# Nanobody mutations against a Staphylococcaceae endonuclease

The target was a group I intron-associated PD-(D/E)XK endonuclease from Staphylococcaceae, or possibly one domain of it.

Target sequence: MAHESTLTGGVSEHLATAMLLSNGFSVFHAAVPEVYDLIVVGKDDDGDNVVFTVQVKTVKIRSDREGQVVIKGANSNGVPYSRKDVDYIFGVHLDSNTGYLIPNNEQSEYWAMDFETARTKWTEYSL

Starting nanobody (VHH): QVQLVESGGGLVQPGRSLRLSCAASGYTFLILYMAWYRQAPGKQRELVASINGQGRTNYADSVKGRFTISRDNGKNTVYLQMNSLKPEDTAVYYCNVNDTDYWGQGTQVTVSS

Structure prediction before any mutation:
């Protein structure tokens, strides 16, 4: 039986997949463990093909930080993902089935004061 | 290689308008965020306006109601409409994509009698 944190991460990956698919992207999961969780294929606003790698994270609401919306940008050792490996981070908020696509700028975390700011600062998807 | 080309700057009198353009090219990534920054002599570069991939905008308090950021659908071009210009808007204006460290040459805006 998988550990609870592994199941939560799996739910977030599948929700991210569903959100991206419903917005016209094709989504591919790695056959073996990789630094990224997904490869995503689609078209940008110009109609040009895009292919990018995505690391999926579960959004945390930090009550100790006045309710900040926080998405980790680092691995379990606290090392930020390199832009060579991870193009974007996709943060899934499980309680609302809402996702945020964020460019990887090699930061340990990304945060917004609240959800209104998050949807202005990041690209929001929902089911 | 990513290239950012700003244009539309110039010398104008207070109260007049300018429209800046920025063309972005050379990506291998999805553009989720485009922004205008400015830097006056002796000051730090500051965010002026931003627009995300879904058209949601954010503005610095000093420009709200006077400046409008927009993005051309189907193009990697961002605009800044600057109305009711003031001398304190004098700066070099830079565009930015996905909050990266790639910067162009900028375009000078000078508001002076």
């Amino acid at each position: 039986m998988a550990h609870e944190s592994t199941l939560t991460g799996g739910v977030s990956e599948h929700l991210a997949t569903a959100m991206l698919l419903s917005n016209g992207f094709s989504v591919f999961h790695a056959a073996v463990p990789e630094v990224y969780d997904l490869i995503v294929v689609g078209k940008d606003d110009d109609g040009d093909n895009v292919v990018f790698t995505v690391q999926v994270k579960t959004v945390k609401i930090r009550s100790d930080r006045e309710g900040q919306v926080v998405i980790k940008g680092a691995n379990s050792n606290g090392v930020p993902y390199s832009r060579k490996d991870v193009d974007y981070i996709f943060g899934v908020h499980l309680d609302s089935n809402t996702g945020y696509l964020i460019p990887n700028n090699e930061q340990s975390e990304y945060w917004a004061m609240d959800f209104e700011t998050a949807r202005t600062k990041w690209t929001e998807y929902s089911l | 290689q990513v290239q950012l080309v700003e244009s539309g700057g110039g010398l104008v009198q207070p109260g007049r308008s300018l429209r800046l353009s920025c063309a972005a090219s050379g990506y291998t990534f999805l553009i989720l965020y485009m922004a205008w920054y400015r830097q006056a002599p002796g000051k730090q570069r500051e965010l002026v306006a931003s627009i995300n991939g879904q058209g949601r905008t954010n503005y610095a308090d000093s420009v709200k109601g006077r400046f409008t950021i927009s993005r051309d659908n189907g193009k990697n071009t961002v605009y800044l409409q600057m109305n009711s210009l003031k001398p304190e808007d004098t700066a070099v204006y830079y565009c930015n994509v996905n909050d990266t460290d790639y910067w162009g040459q900028g375009t000078q805006v000078t508001v002076s009698s």

The site combined strand residues, including the target's F52, Y88 and L101 to P103, with a helical stretch at R119 to K121 and loop residues such as D45 and N105. Numbering runs sequentially along each chain, without an antibody scheme.

All structures here were predicted, and every outcome came from scoring their interfaces, with nothing measured. Each mutant was built on and compared with the reference, meaning the best design so far.

## The CDR2 and CDR3 contacts

The first mutant changed Q to K at position 54, and it scored below the starting design. The binder's Q54, in CDR2, had packed against the target's T123 and E124 and hydrogen-bonded to the E124 backbone. With lysine there was no reliable pose, so a positive charge near that glutamate was apparently no substitute for the amide.

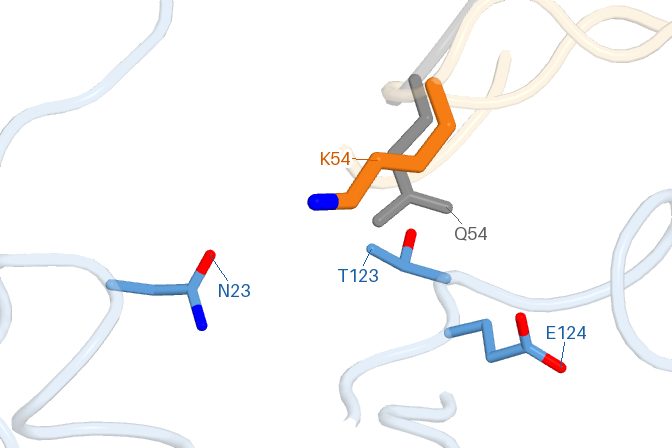
Q to K at position 54 near target T123 and E124, with the old side chain gray, the new one orange and target residues blue. Throughout, dashed lines are the polar contacts of just the one model drawn; some don't hold up in repeat predictions, and the text doesn't count them.

Changing N to D at position 98 was predicted to destabilize the complex. In CDR3, N98 had rested on the target's P103 while its backbone bonded to N105. Aspartate has nearly the same shape, yet the binder could not be placed confidently, perhaps because a charge is costly against a nonpolar proline ring.

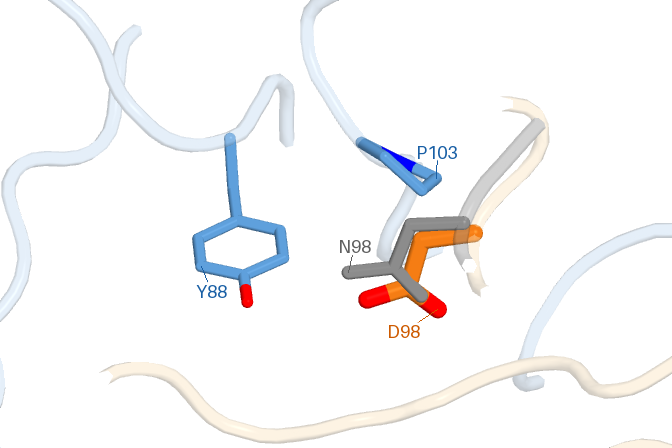
N to D at position 98, beside target Y88 and P103.

With N to L at position 52, the modelled interaction got much weaker. The binder's N52, in CDR2, had hydrogen-bonded to the target backbone at R119, T120 and W122. Leucine is similar in size but its side chain cannot form such bonds, which probably explains why no dependable pose emerged.

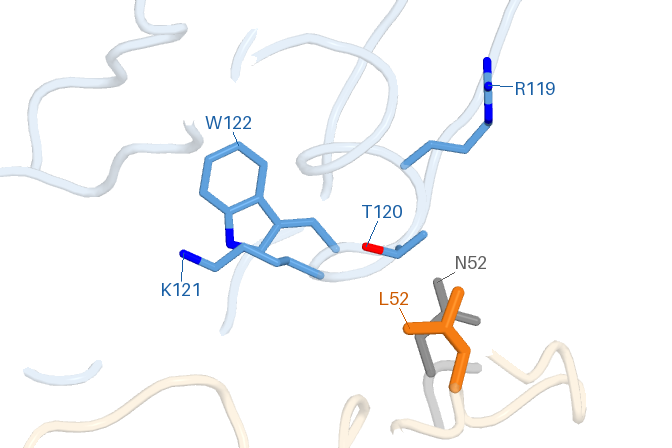
N to L at position 52, with target R119 to W122.

## CDR1 and the neighbouring loops

A double mutant, L to V at position 32 and D to E at position 99, was far inferior by the score. The binder's L32, in CDR1, had packed against the target's Y88, L101, I102 and P103, and the backbone of D99 had bonded to target N105. The pose became uncertain. Valine may have underfilled the hydrophobic patch, but the two mutations could not be judged separately.

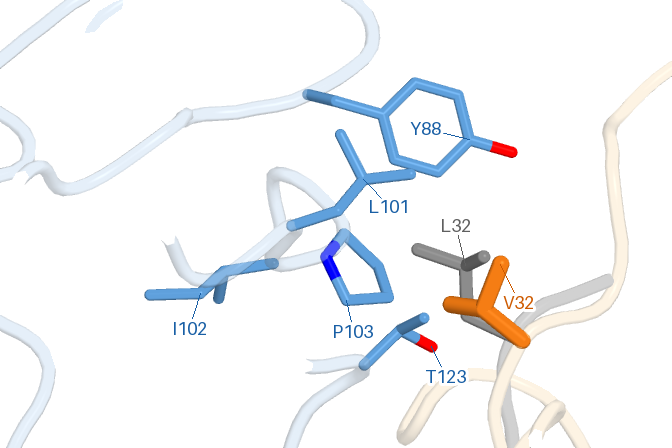
L to V at position 32, among target Y88, L101, I102, P103 and T123.

Replacing G with F at position 53 scored far below the reference. This CDR2 glycine had only grazed the target's D45 and T123, and the mutant had no convincing pose. The ring may have lacked room, or the loop may have needed a backbone shape that glycine adopts easily.

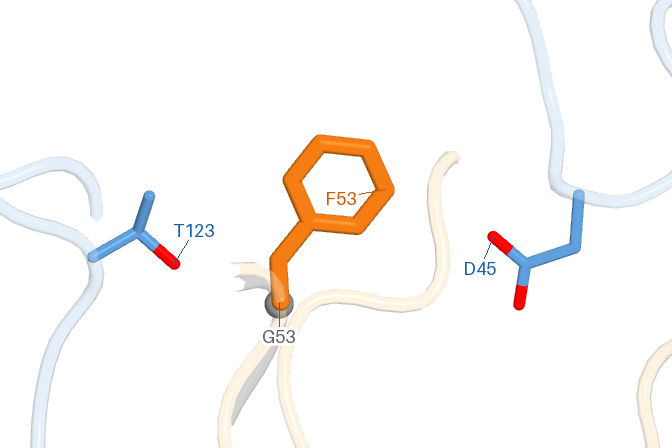
G to F at position 53, near target D45 and T123.

N to K at position 98 was predicted to destabilize the complex severely. No trustworthy arrangement replaced the asparagine's contacts with target P103 and N105. Both charges had now fared poorly here, suggesting a preference for a compact, neutral side chain.

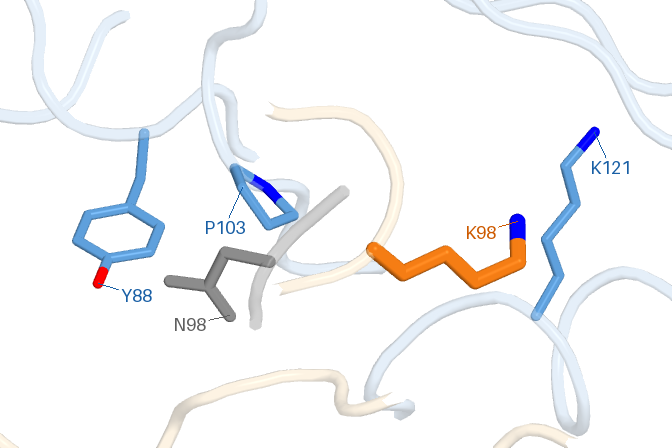
N to K at position 98, laid onto the reference pose near target Y88, P103 and K121.

The modelled interaction also weakened sharply with L to K at position 32. Leucine had sat against the target's Y88 and L101 to P103, whereas the lysine mutant found no clear placement. Burying a charged amine on that nonpolar surface would cost it its water, the likely reason for the drop.

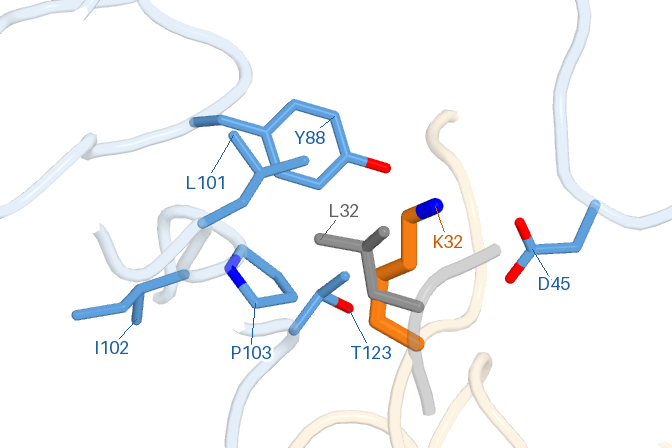
L to K at position 32, with target Y88, L101, I102 and P103.

The mutant with N to V at position 52 scored far lower than the reference. Like leucine, valine had no polar group to offer the target backbone at R119, T120 and W122, and its pose was unreliable. Two hydrophobic replacements of different sizes thus pointed to hydrogen bonding as the asparagine's main contribution.

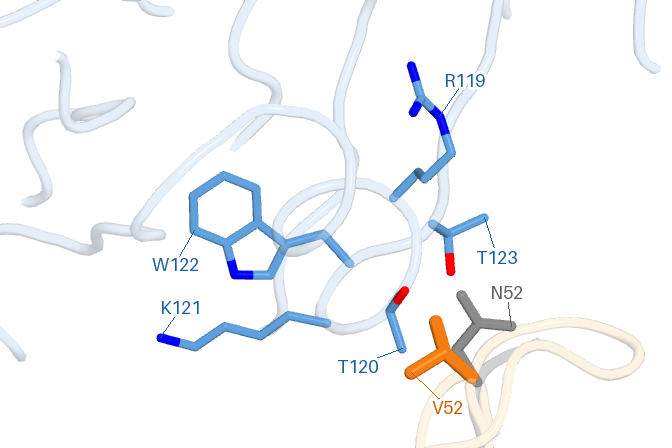
N to V at position 52, laid onto the reference pose beside target R119 to T123.

## The edge of CDR3

Changing Y to M at position 102 left the score essentially unchanged. The binder's Y102 had just brushed the target's R83, and methionine made no consistent contact. A hydrogen bond from framework N76 to target D46 also disappeared. Neither contact seemed to matter much, and the starting design remained the reference.

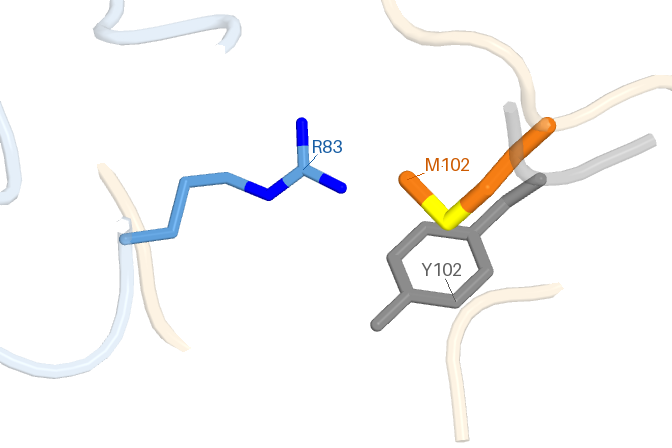
Y to M at position 102, near target R83.

## The hydrophobic patch and the polar contacts around it

Combining L to F at position 32 with N to S at position 52 gave a far inferior score and no credible pose. Phenylalanine might have crowded the target's Y88 and L101 to P103, while serine might have been too short to bridge the backbone at R119, T120 and W122. Either could have accounted for the result.

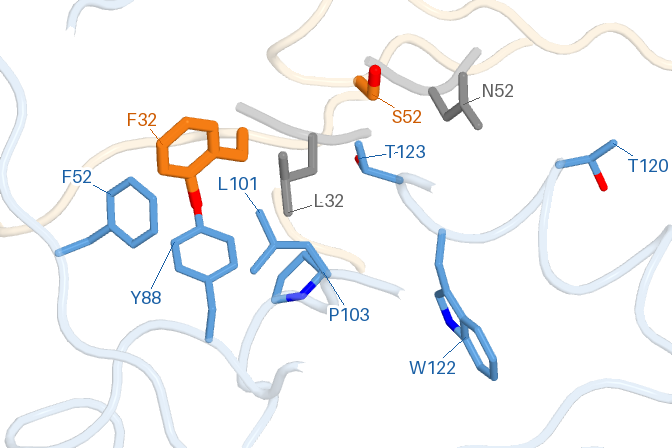
L to F at position 32 and N to S at position 52, with target Y88, L101, P103, T120 and W122.

D to N at position 99 was predicted to be strongly destabilizing, and the binder's placement became doubtful. D99 had bonded to the target's N105 through its backbone, which asparagine shares, so the contacts did not explain the loss.

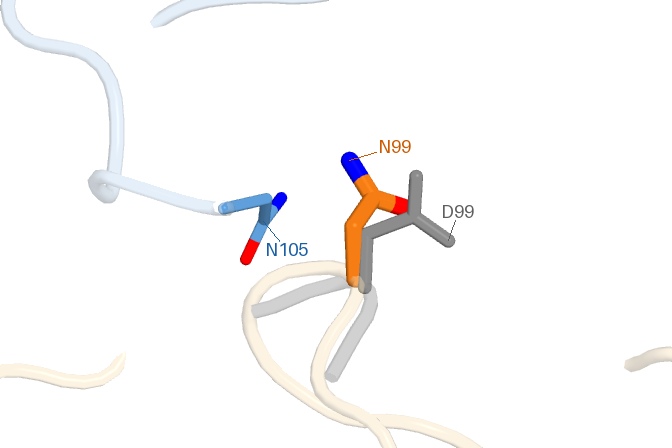
D to N at position 99, beside target N105.

With N to Q at position 98, the modelled interaction became much weaker. Glutamine kept the neutral amide and added one methylene, yet no secure pose preserved the contacts with target P103 and N105. Charge alone therefore could not explain this position's sensitivity, and length probably mattered too.

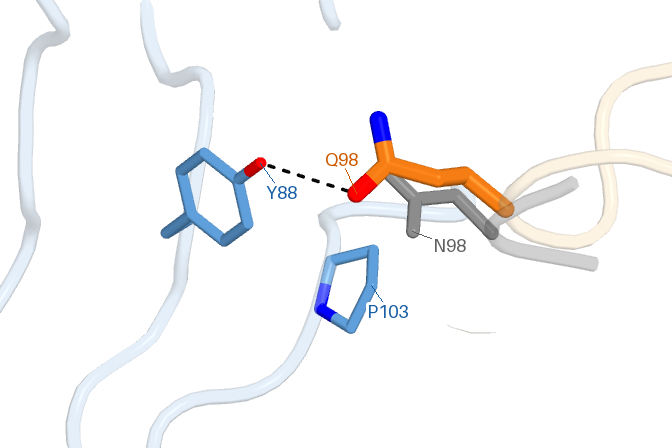
N to Q at position 98, near target Y88 and P103.

The pair L to M at position 32 and Q to D at position 54 scored far below the reference, with the pose unresolved. Methionine offered the patch around target Y88 a more flexible side chain, and aspartate brought a negative charge to a position that had touched target E124. Repulsion was plausible, but neither mutation was tested alone.

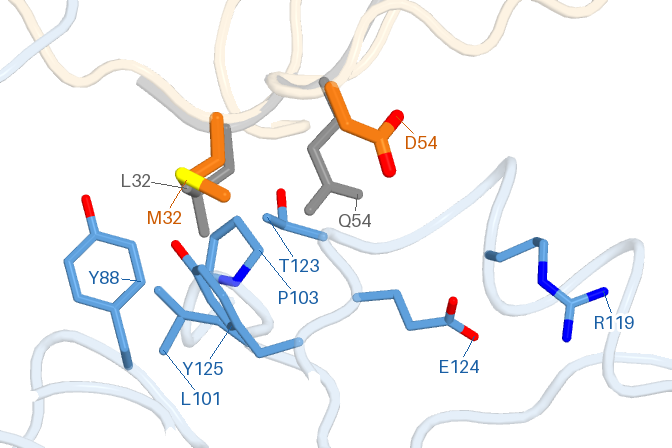
L to M at position 32 and Q to D at position 54, laid onto the reference pose near target Y88, L101, P103, T123 and E124.

## Beside the target helix and P103

Y to L at position 33 was predicted to stabilize the complex. This CDR1 tyrosine had made only glancing contact with the target's K121, and leucine lightly touched T120 and K121, while the binder's L32 lost its packing on target I102. These contacts did not explain the gain, though a smaller side chain may have fitted more easily beside the helix. The reference now carried L33.

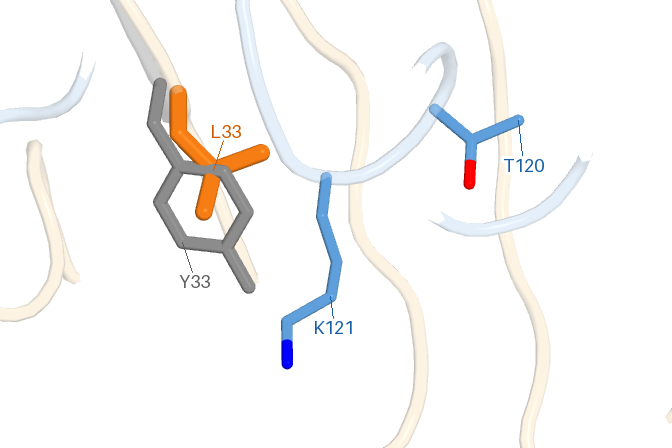
Y to L at position 33, next to target T120 and K121.

N to D at position 98, repeated on this new reference, was far inferior by the score. Asparagine's contacts with target P103 and N105 again gave way to an uncertain pose. The leucine at binder position 33 had evidently not made a charge acceptable here.

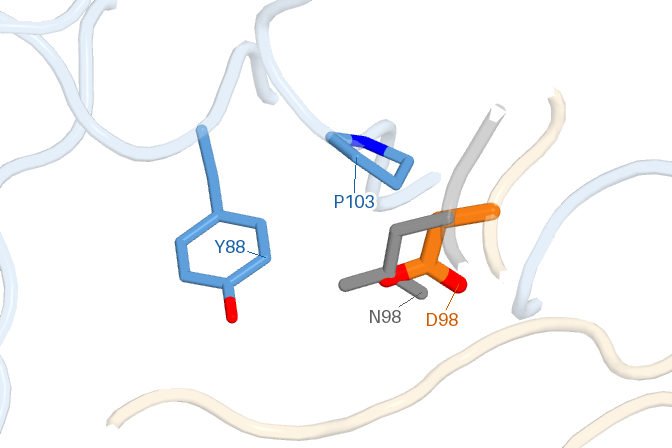
N to D at position 98 in the L33 background, with target Y88 and P103.

## The strand residues and the charged rim

When F was changed to K at position 29, the modelled interaction got stronger. In CDR1, F29 had scarcely reached the target's V50 and Y88. Lysine packed against D87 and Y88, formed a salt bridge with D87 and hydrogen-bonded to the V51 backbone, while the binder's L30 picked up packing on target D44. This lysine probably suited its spot because both its hydrocarbon stem and its charged tip found partners. K29 joined L33 in the reference.

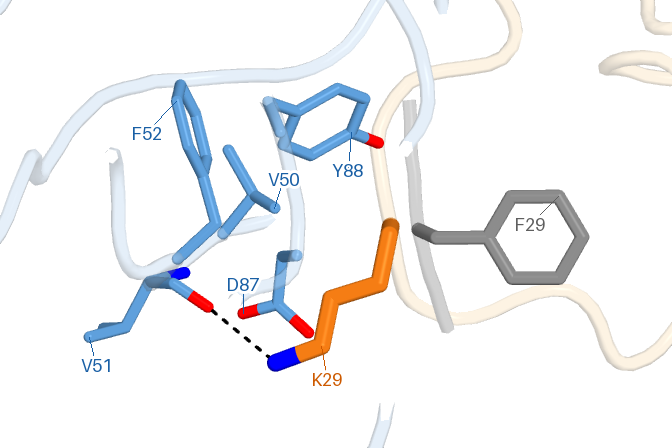
F to K at position 29, among target V50, V51, F52, D87 and Y88.

Q to N at position 54 scored above that reference. Glutamine had been packing on target T123 and bonding to the E124 backbone; asparagine kept both contacts and also packed on E124. The binder's L32 gained packing and a backbone hydrogen bond with T123, and N52 gained a bond to the T120 backbone. The shorter amide may have let the loops settle closer, and N54 was carried forward.

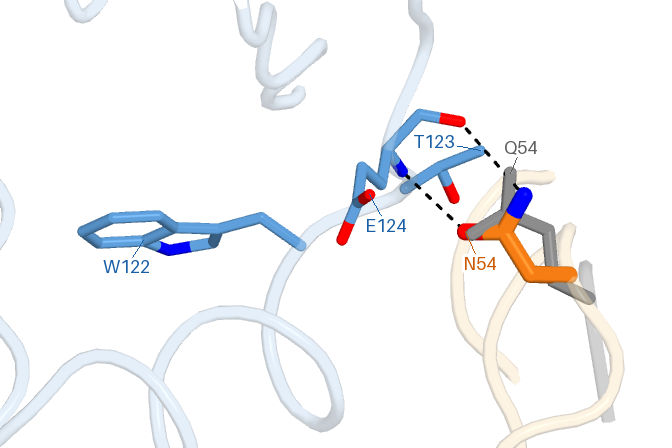
Q to N at position 54, beside target W122, T123 and E124.

Together, T to I at position 28 and D to E at position 101 were superior by the score, and both were kept. In CDR1, T28 had skimmed the target's V50, and isoleucine made no lasting contact. In CDR3, D101 had lacked a steady partner, whereas the longer glutamate formed a salt bridge with target R83. Binder N73 lost its packing on target D45, and N76 its bond to D46. The salt bridge was a plausible source of the gain, but no mutant isolated it.

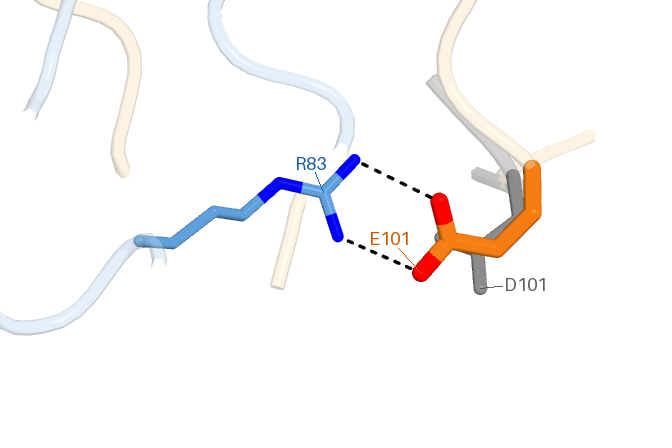
D to E at position 101, near target R83.

## The whole interface

The best design overall carried I28, K29, L33, N54 and E101. It scored far above the start, and its predicted interface was confident.

Final nanobody: QVQLVESGGGLVQPGRSLRLSCAASGYIKLILLMAWYRQAPGKQRELVASINGNGRTNYADSVKGRFTISRDNGKNTVYLQMNSLKPEDTAVYYCNVNDTEYWGQGTQVTVSS

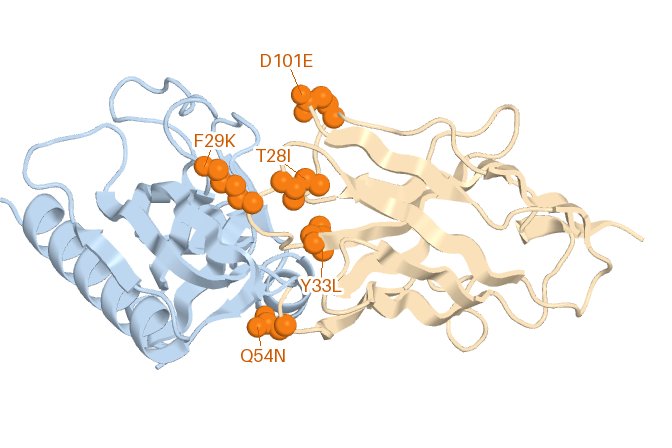
The final complex, with the target pale blue, the binder pale orange and the side chains that differ from the start as orange spheres.

The predictions favored a hydrophobic centre, with the binder's L30 on the target's F25, F52 and Y88, and its L32 on Y88 and L101 to P103. Beside this they favored short, neutral amides: N52 and N54 bonded to the target backbone between R119 and E124, and N98 lay against P103. Glycine at position 53, aspartate at 99 and leucine at 33 were each preferred to the one alternative compared directly.

Charges suited the rim, where they had partners: binder K29 with target D87, E101 with R83, and the unmutated R56 and R71 with E124 and D45, respectively. By these predictions, the things to avoid were lysine at binder positions 32 and 54, a hydrophobic residue at 52, bulk at 53, charge or extra length at 98, and swapping the acid at 99 for its amide.